Side-chain changes in a minibinder against an acyl carrier protein

The target is an acyl carrier protein from Actinomycetes, possibly a single domain of it: MGMPVDRRQVEDWLVARIATARGIGPEEVDVDESFIANGLSSVSSVALVGDLAKELGVPLPDTLTWEFPTIAALAAHVAGASTSPHDD

The starting design is a 77-residue minibinder: AERLRRRHRRYRRLGIPFTFREVQENAEELENDPEATVQDAENAMESFDEALALEPVPPAEAFELFARLARLWRRLA

Predicted starting complex, target first:
């Protein structure tokens, strides 16, 4: 089913990845905490964006976590970008 | 690329971090090296993280090098 990107779906996916990396429960992940504060390396940051793009079936720039450095900001951008680029 | 791998191993063994400029130079060398591997790119990205932790770098320069390394990594992965 070809669906629009859901912000909550993206947030939930990111929360799960960060929770796993930190060894904490997903309810303990603060979506407003930066990826750098979560200890994400440059390799992990690029890999995270690539994995997200594959999960959602949409292309995403490799540098996205630098422009949108929190889970909430990244999820909002990805959901908004899915809406905006389709106006073409 | 073998020369960069040997330099990387030596620096790690000696505990010497690459400077930000050395990471830039390494990225440029890897971009033009047909024998470069994804591990070479990952090593450069680790050096990038270490360099940023040790010295102030203007944000625009840090972003540009990160973008360069990310493109290299994706090309090789």
């Amino acid at each position: 089913m070809g669906m629009p990107v859901d912000r909550r779906q993206v947030e939930d996916w990111l929360v799960a990845r960060i929770a796993t990396a930190r060894g904490i429960g997903p309810e303990e992940v603060d979506v407003d905490e930066s990826f750098i504060a979560n200890g994400l390396s440059s390799v992990s940051s690029v890999a995270l964006v690539g994995d997200l793009a594959k999960e959602l079936g949409v292309p995403l720039p490799d540098t996205l976590t630098w422009e949108f450095p929190t889970i909430a900001a990244l999820a909002a951008h990805v959901a908004g970008a899915s809406t905006s680029p389709h106006d073409d | 690329a073998e020369r960069l791998r040997r330099r990387h191993r030596r620096y790690r063994r000696l505990g010497i971090p690459f400077t930000f400029r050395e990471v830039q130079e390494n990225a440029e060398e890897l971009e033009n090296d047909p024998e470069a591997t994804v591990q070479d790119a990952e090593n450069a990205m680790e050096s990038f993280d270490e360099a940023l932790a040790l010295e102030p770098v203007p944000p625009a320069e840090a972003f540009e090098l990160f973008a360069r390394l990310a493109r290299l990594w994706r090309r090789l992965a």

The site on the target comprises Ser42, Val43, Ser45, Val46, Ala47, Gly50, Thr65 and Trp66 in helices, and Ser41, Asp62 and Thr63 in loops. The binder faces it with helices 3 and 4. Every structure and binding outcome here is computed, not measured. Each trial is made from and compared with the template, the best design so far.

Trial 1 changes phenylalanine 63 to valine and arginine 74 to aspartate, both in binder helix 4. Predicted binding is greatly reduced. In the template, Phe63 lies against target Thr63, Trp66 and Glu67, and Arg74 forms a salt bridge with target Asp62. The variant has no reliable placement. Aspartate probably repels Asp62, but the smaller valine may also contribute.

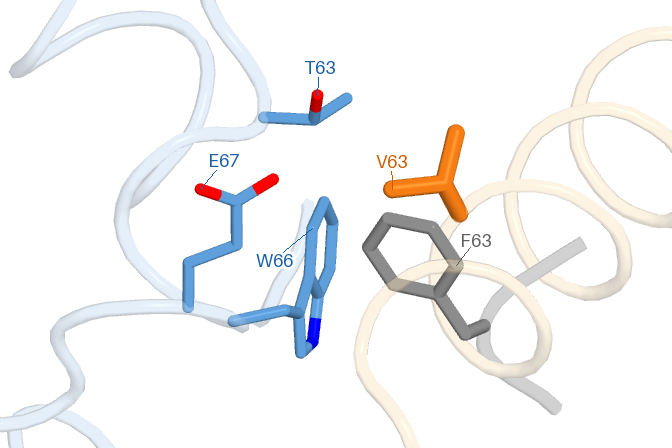
Phenylalanine 63 to valine near target Thr63, Trp66 and Glu67, with the old side chain gray, the new one orange and target residues blue. Here and below, any dashes link polar atoms that lie close in one sampled model; the text follows the consensus of the predictions, so the two can differ.

Trial 2 changes phenylalanine 63 to tyrosine and phenylalanine 66 to arginine. The result is a far poorer predicted binder, with no dependable pose. Binder Phe66, in helix 4, normally rests among target Ser42, Val46, Thr63 and Trp66. Burying a charge there is likely costly, though its effect cannot be separated from that of the new hydroxyl at 63.

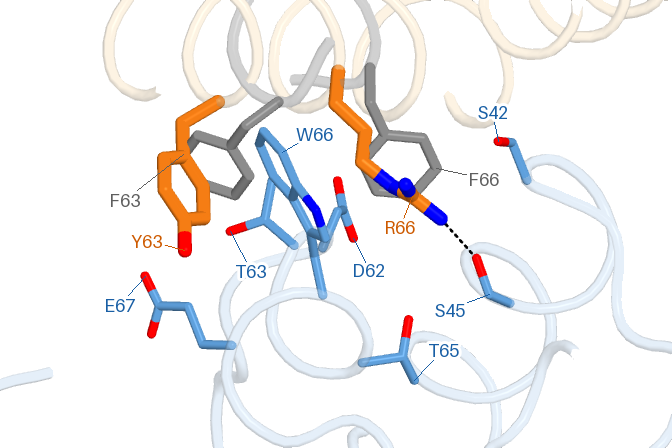
Phenylalanine 66 to arginine and phenylalanine 63 to tyrosine, with target Ser42, Thr63, Trp66 and Glu67.

Trial 3 changes phenylalanine 48 to valine and arginine 74 to glutamine. This is expected to be a much weaker binder, and its position on the target is uncertain. The pair removes a helix 3 ring that touches target Trp66, along with the charge that pairs with target Asp62. Either loss could matter.

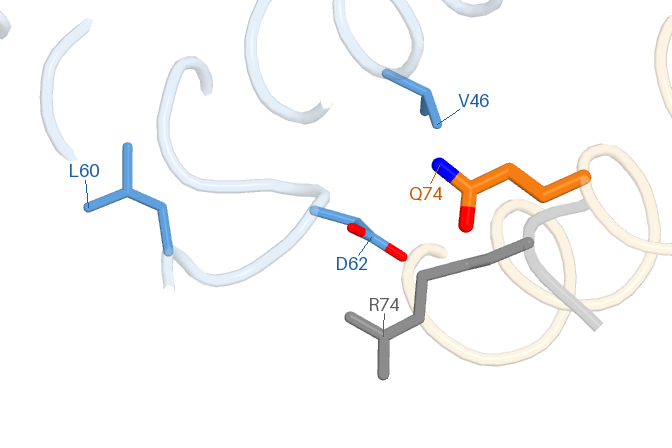
Arginine 74 to glutamine, with target Val46, Leu60 and Asp62.

Trial 4 changes aspartate 49 to glycine and arginine 74 to tyrosine. Together they are predicted to be very harmful, and no trustworthy complex emerges. Binder Asp49, in helix 3, hydrogen bonds to the side chain and backbone of target Ser42. Glycine cannot replace those bonds and tends to loosen helices, while tyrosine cannot keep the salt bridge.

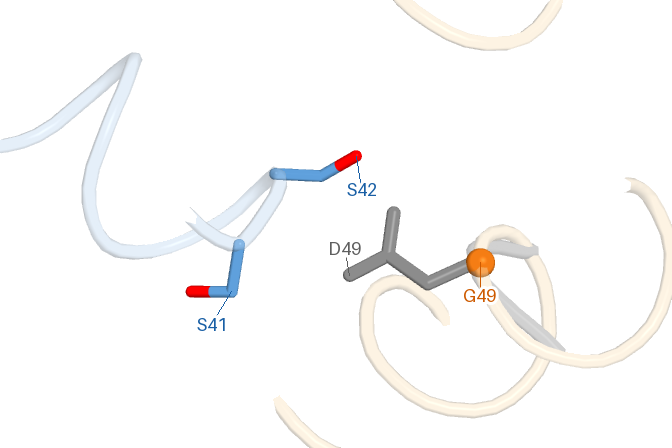
Aspartate 49 to glycine near target Ser41 and Ser42, with the variant laid onto the earlier design's pose.

Trial 5 changes glutamate 42 to lysine and methionine 45 to arginine, both in binder helix 3. Predicted binding is sharply reduced. Both original residues touch target Val43, and Met45 also touches target Ser42. The variant cannot be placed with confidence, perhaps because a charged arginine suits this spot less well than nonpolar methionine, although the lysine may share responsibility.

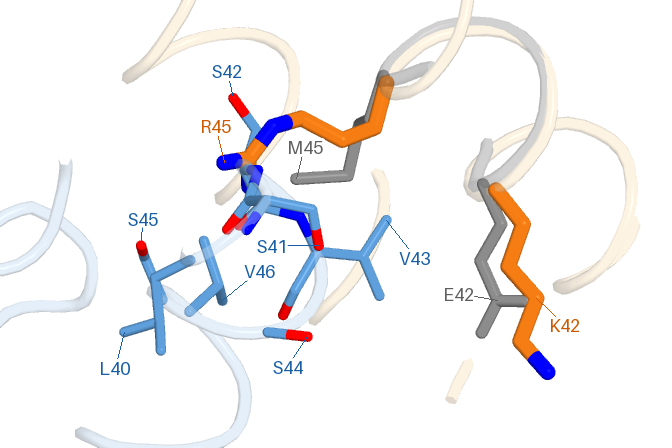
Methionine 45 to arginine and glutamate 42 to lysine near target Ser42, Val43 and Val46, with the variant laid onto the earlier design's pose.

Trial 6 changes glutamate 42 to aspartate, giving a poorer predicted binder. Glutamate leans on target Val43, whereas aspartate, one carbon shorter, only grazes it. The charge is the same, so shorter reach or aspartate's weaker preference for helices may be the cause.

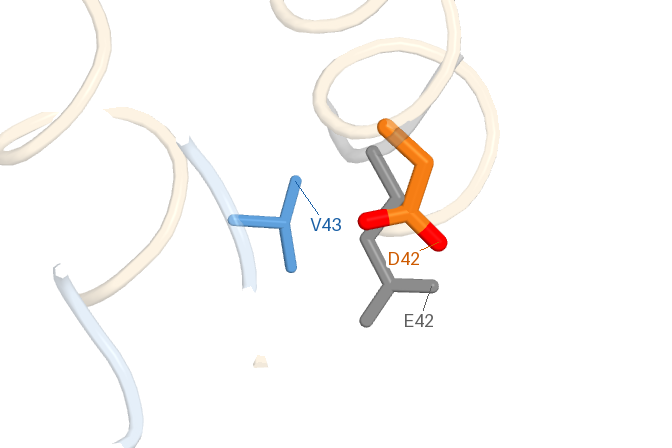
Glutamate 42 to aspartate, with target Val43.

Trial 7 changes methionine 45 to phenylalanine and phenylalanine 63 to isoleucine. Predicted binding is improved. Phe45 keeps methionine's contacts with target Ser42 and Val43 and extends to Val46. Ile63 holds on to target Trp66 but gives up Thr63 and Glu67. Elsewhere, binder Phe48 now reaches target Ser42, and binder Glu42 leaves Val43. Fuller coverage of the valines is a plausible reason, but neither change is tested alone. Both enter the template.

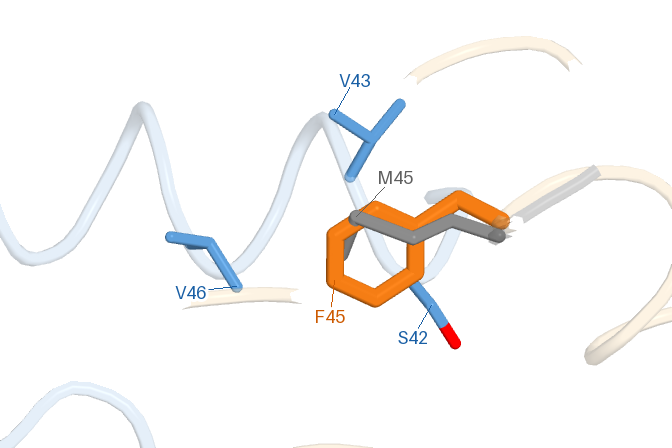
Methionine 45 to phenylalanine, with target Ser42, Val43 and Val46.

Trial 8 changes alanine 70 to valine, which is predicted to be very harmful. The methyl group of Ala70, in binder helix 4, sits against target Val46 and Asp62. With valine the complex is no longer well defined, suggesting too little room for a branched side chain.

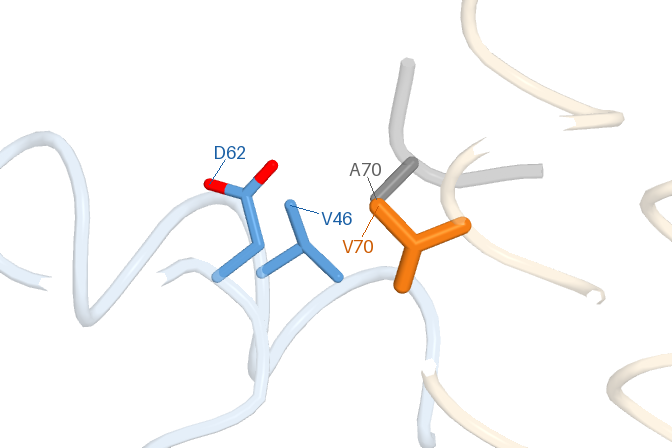
Alanine 70 to valine, with target Val46 and Asp62.

Trial 9 changes tyrosine 11 to arginine in binder helix 1, and the design is expected to be a stronger binder. Neither residue makes a lasting contact with the target, so the contacts do not explain the gain. Arg11 joins the template.

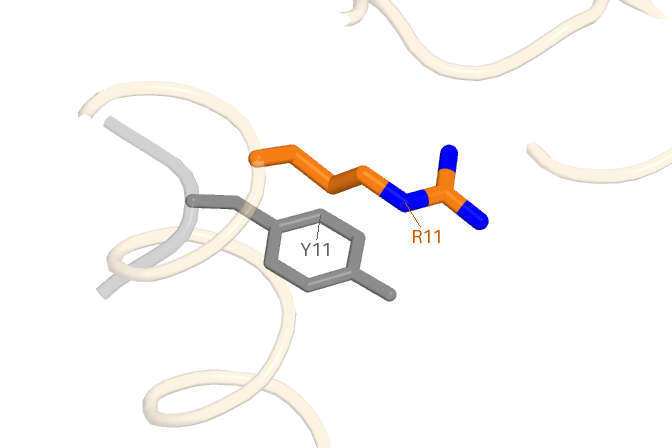
Tyrosine 11 to arginine, with no target residue close enough to draw.

Trial 10 changes glutamate 35 to glycine. Predicted binding is essentially unchanged. This binder loop position has no persistent contact with the target before or after, and loops often accommodate glycine. The template keeps Glu35.

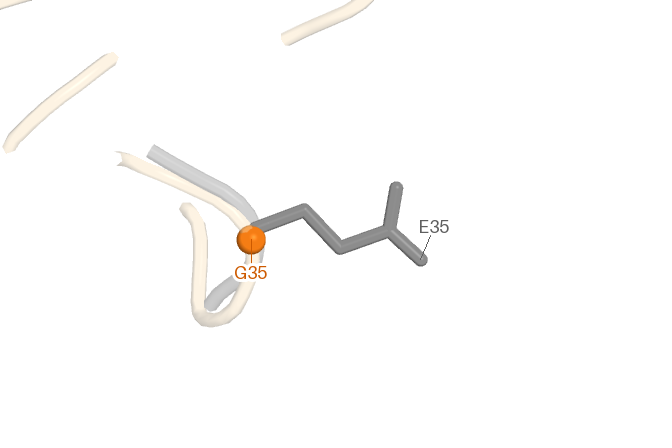
Glutamate 35 to glycine, with no target residue near enough to show.

Trial 11 changes phenylalanine 45 to histidine, producing a far poorer predicted binder. Histidine still touches target Ser42 and Val43, and adds hydrogen bonds to Ser42 and the Val43 backbone. However, it loses target Val46, and binder Asp49 loses its bond to the Ser42 side chain. The polar ring seems to compete with Asp49 while covering less nonpolar surface, a reminder that new hydrogen bonds need not be a net gain.

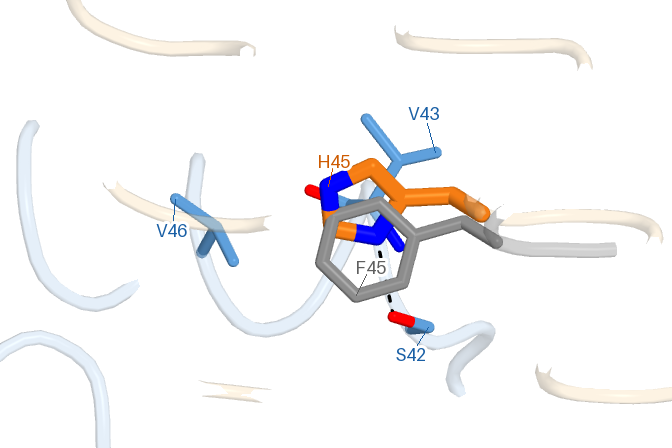
Phenylalanine 45 to histidine, with target Ser42, Val43 and Val46.

Trial 12 changes alanine 62 to valine and phenylalanine 66 to tyrosine, both in binder helix 4. Predicted binding is greatly reduced. Val62 touches target Trp66 as alanine does, and Tyr66 keeps target Ser42, Val46, Thr63 and Trp66. The unchanged partners leave the drop unexplained, though crowding by valine or burial of the hydroxyl is possible.

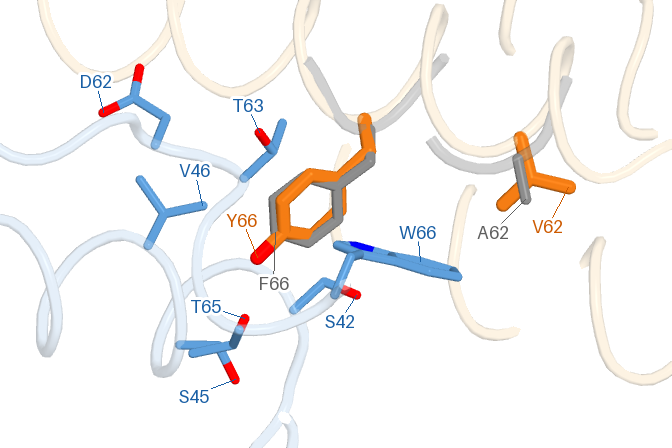
Phenylalanine 66 to tyrosine and alanine 62 to valine, with target Ser42, Val46, Thr63 and Trp66.

Trial 13 changes proline 56 to asparagine, which is predicted to be harmless but brings no clear gain. Neither residue in this binder loop stays in contact with the target. Pro56 remains in the template.

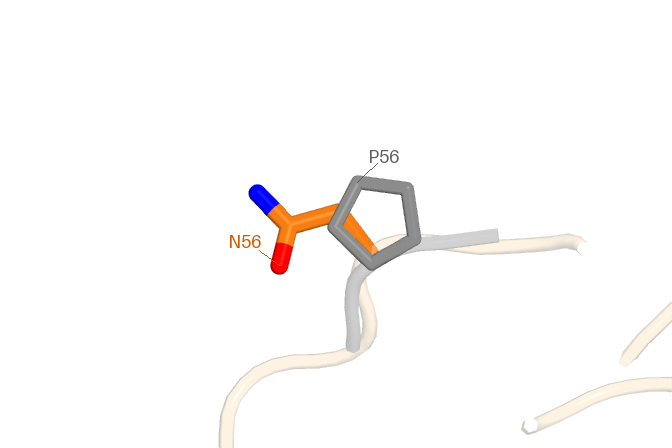
Proline 56 to asparagine, with no target residue within drawing range.

Trial 14 changes leucine 52 to glutamate. The variant is expected to be a weaker binder. Leu52, in binder helix 3, lies against target Trp66, which glutamate hardly meets, and binder Phe48 also loses target Ser42. A carboxylate is probably a poor substitute for hydrocarbon beside the indole ring.

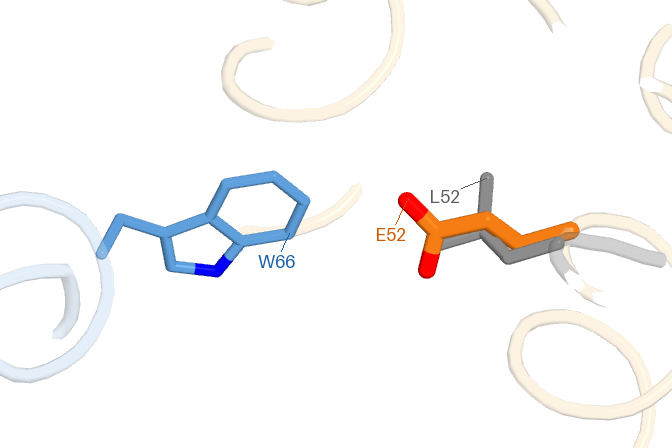
Leucine 52 to glutamate, with target Trp66.

Trial 15 changes alanine 70 to leucine, and predicted binding is severely reduced. Alanine's snug fit against target Val46 and Asp62 gives way to an unresolved binding position. Leucine is favorable in helices, so its bulk is the likelier problem.

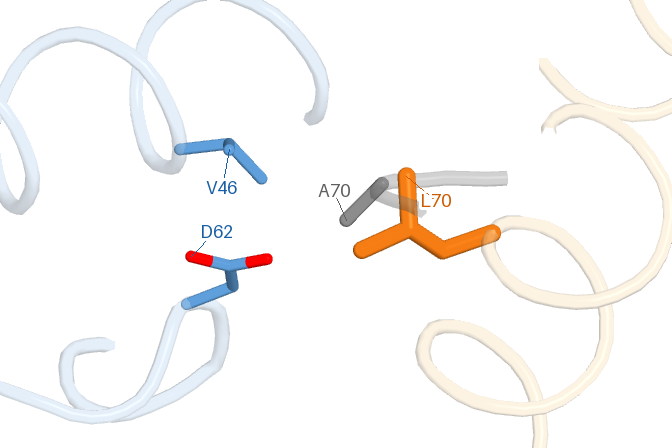
Alanine 70 to leucine, with target Val46 and Asp62.

Trial 16 changes alanine 70 to asparagine. This is a much poorer predicted binder, again without a credible pose. An amide could in principle hydrogen bond to target Asp62, yet it fares like valine and leucine. All are larger than alanine, which points to a size limit beside target Val46 and Asp62.

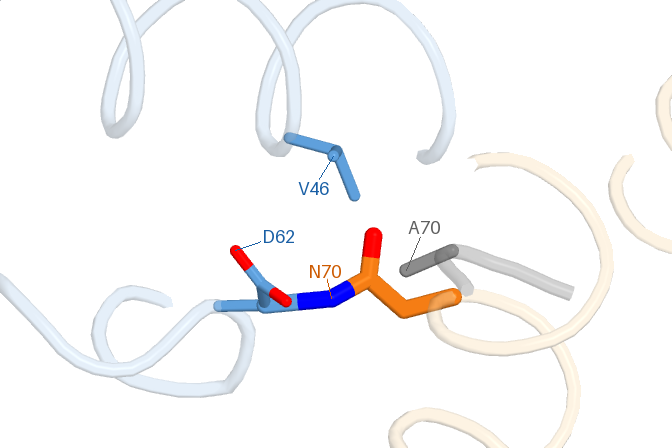
Alanine 70 to asparagine, with target Val46 and Asp62.

Trial 17 changes arginine 74 to asparagine, which is predicted to be harmful. In the current template, Arg74 makes both the salt bridge to target Asp62 and a hydrogen bond to the backbone of target Val46. Asparagine retains only a hydrogen bond to Asp62. Length and positive charge both appear useful, consistent with the earlier paired changes that remove this arginine.

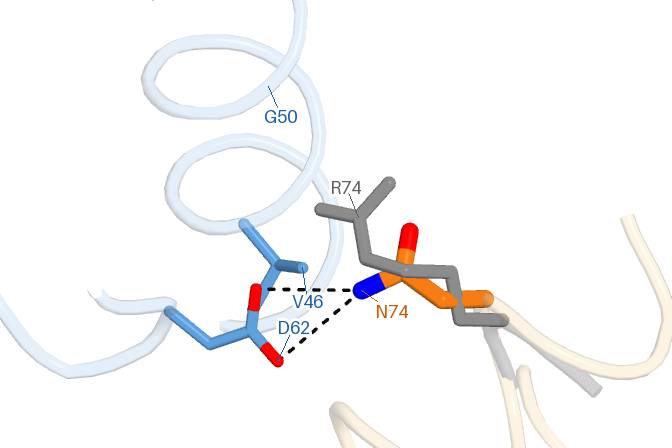
Arginine 74 to asparagine, with target Val46, Gly50 and Asp62.

Trial 18 changes phenylalanine 48 to methionine. The design is expected to be a far weaker binder. Phe48 spans target Ser42 and Trp66, while methionine reaches only Trp66, and binder Asp49 also stops packing against Ser42. The broad, rigid ring seems to support this region in a way a flexible chain cannot.

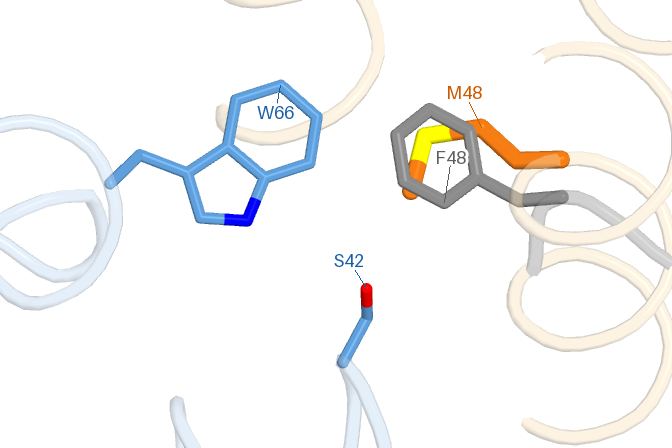
Phenylalanine 48 to methionine, with target Ser42 and Trp66.

Trial 19 changes leucine 52 to valine. Predicted binding is reduced. Valine is nonpolar but shorter, and makes no sustained contact with the target, where leucine meets Trp66. Taken with the glutamate result, this suggests the position needs both reach and nonpolar character.

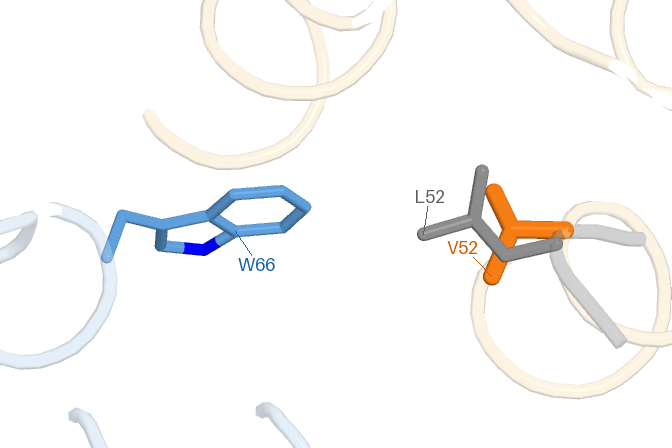
Leucine 52 to valine, with target Trp66.

The best design overall is the template from trial 9: AERLRRRHRRRRRLGIPFTFREVQENAEELENDPEATVQDAENAFESFDEALALEPVPPAEAIELFARLARLWRRLA

It carries tyrosine 11 to arginine, methionine 45 to phenylalanine and phenylalanine 63 to isoleucine. It is a much better predicted binder than the starting design, and its interface is modelled with confidence.

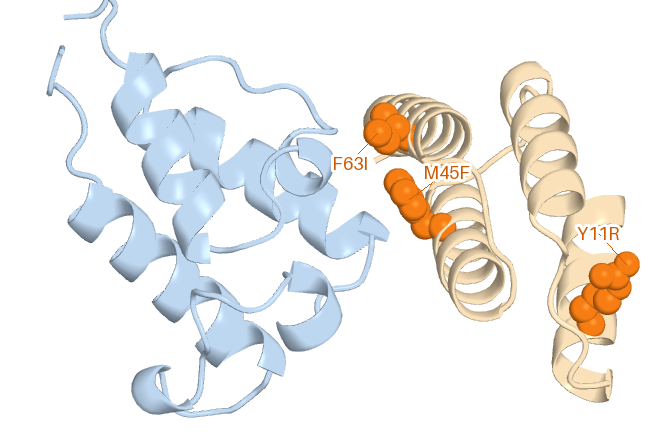
The whole final complex, with the target pale blue, the binder pale orange and side chains that differ from the start as orange spheres.

The predictions favor a largely nonpolar binder face with two polar anchors. Around target Trp66, they favor an aromatic ring at binder position 48 and a leucine-length side chain at 52, accompanied by Ala62, Ile63 and Phe66, whose individual contributions are not isolated. Over target Val43 and Val46, they favor a nonpolar ring at binder position 45. Binder Trp73 also covers these valines and target Ala47, though it is never varied. Binder position 70 appears to need a residue as small as alanine. The anchors are binder Asp49, hydrogen bonded to target Ser42 and changed only as part of a pair, and binder Arg74, whose long, positive side chain links target Asp62 and the Val46 backbone.

The predictions argue against added bulk at binder position 70, polar groups at 45, shorter or charged residues at 52, and removing the ring at 48 or the charge at 74. Polar replacements at 66 also merit caution, though that evidence comes from paired changes. Away from the interface, they favor Arg11 for reasons the contacts do not reveal, and are indifferent to the loop changes tried at 35 and 56.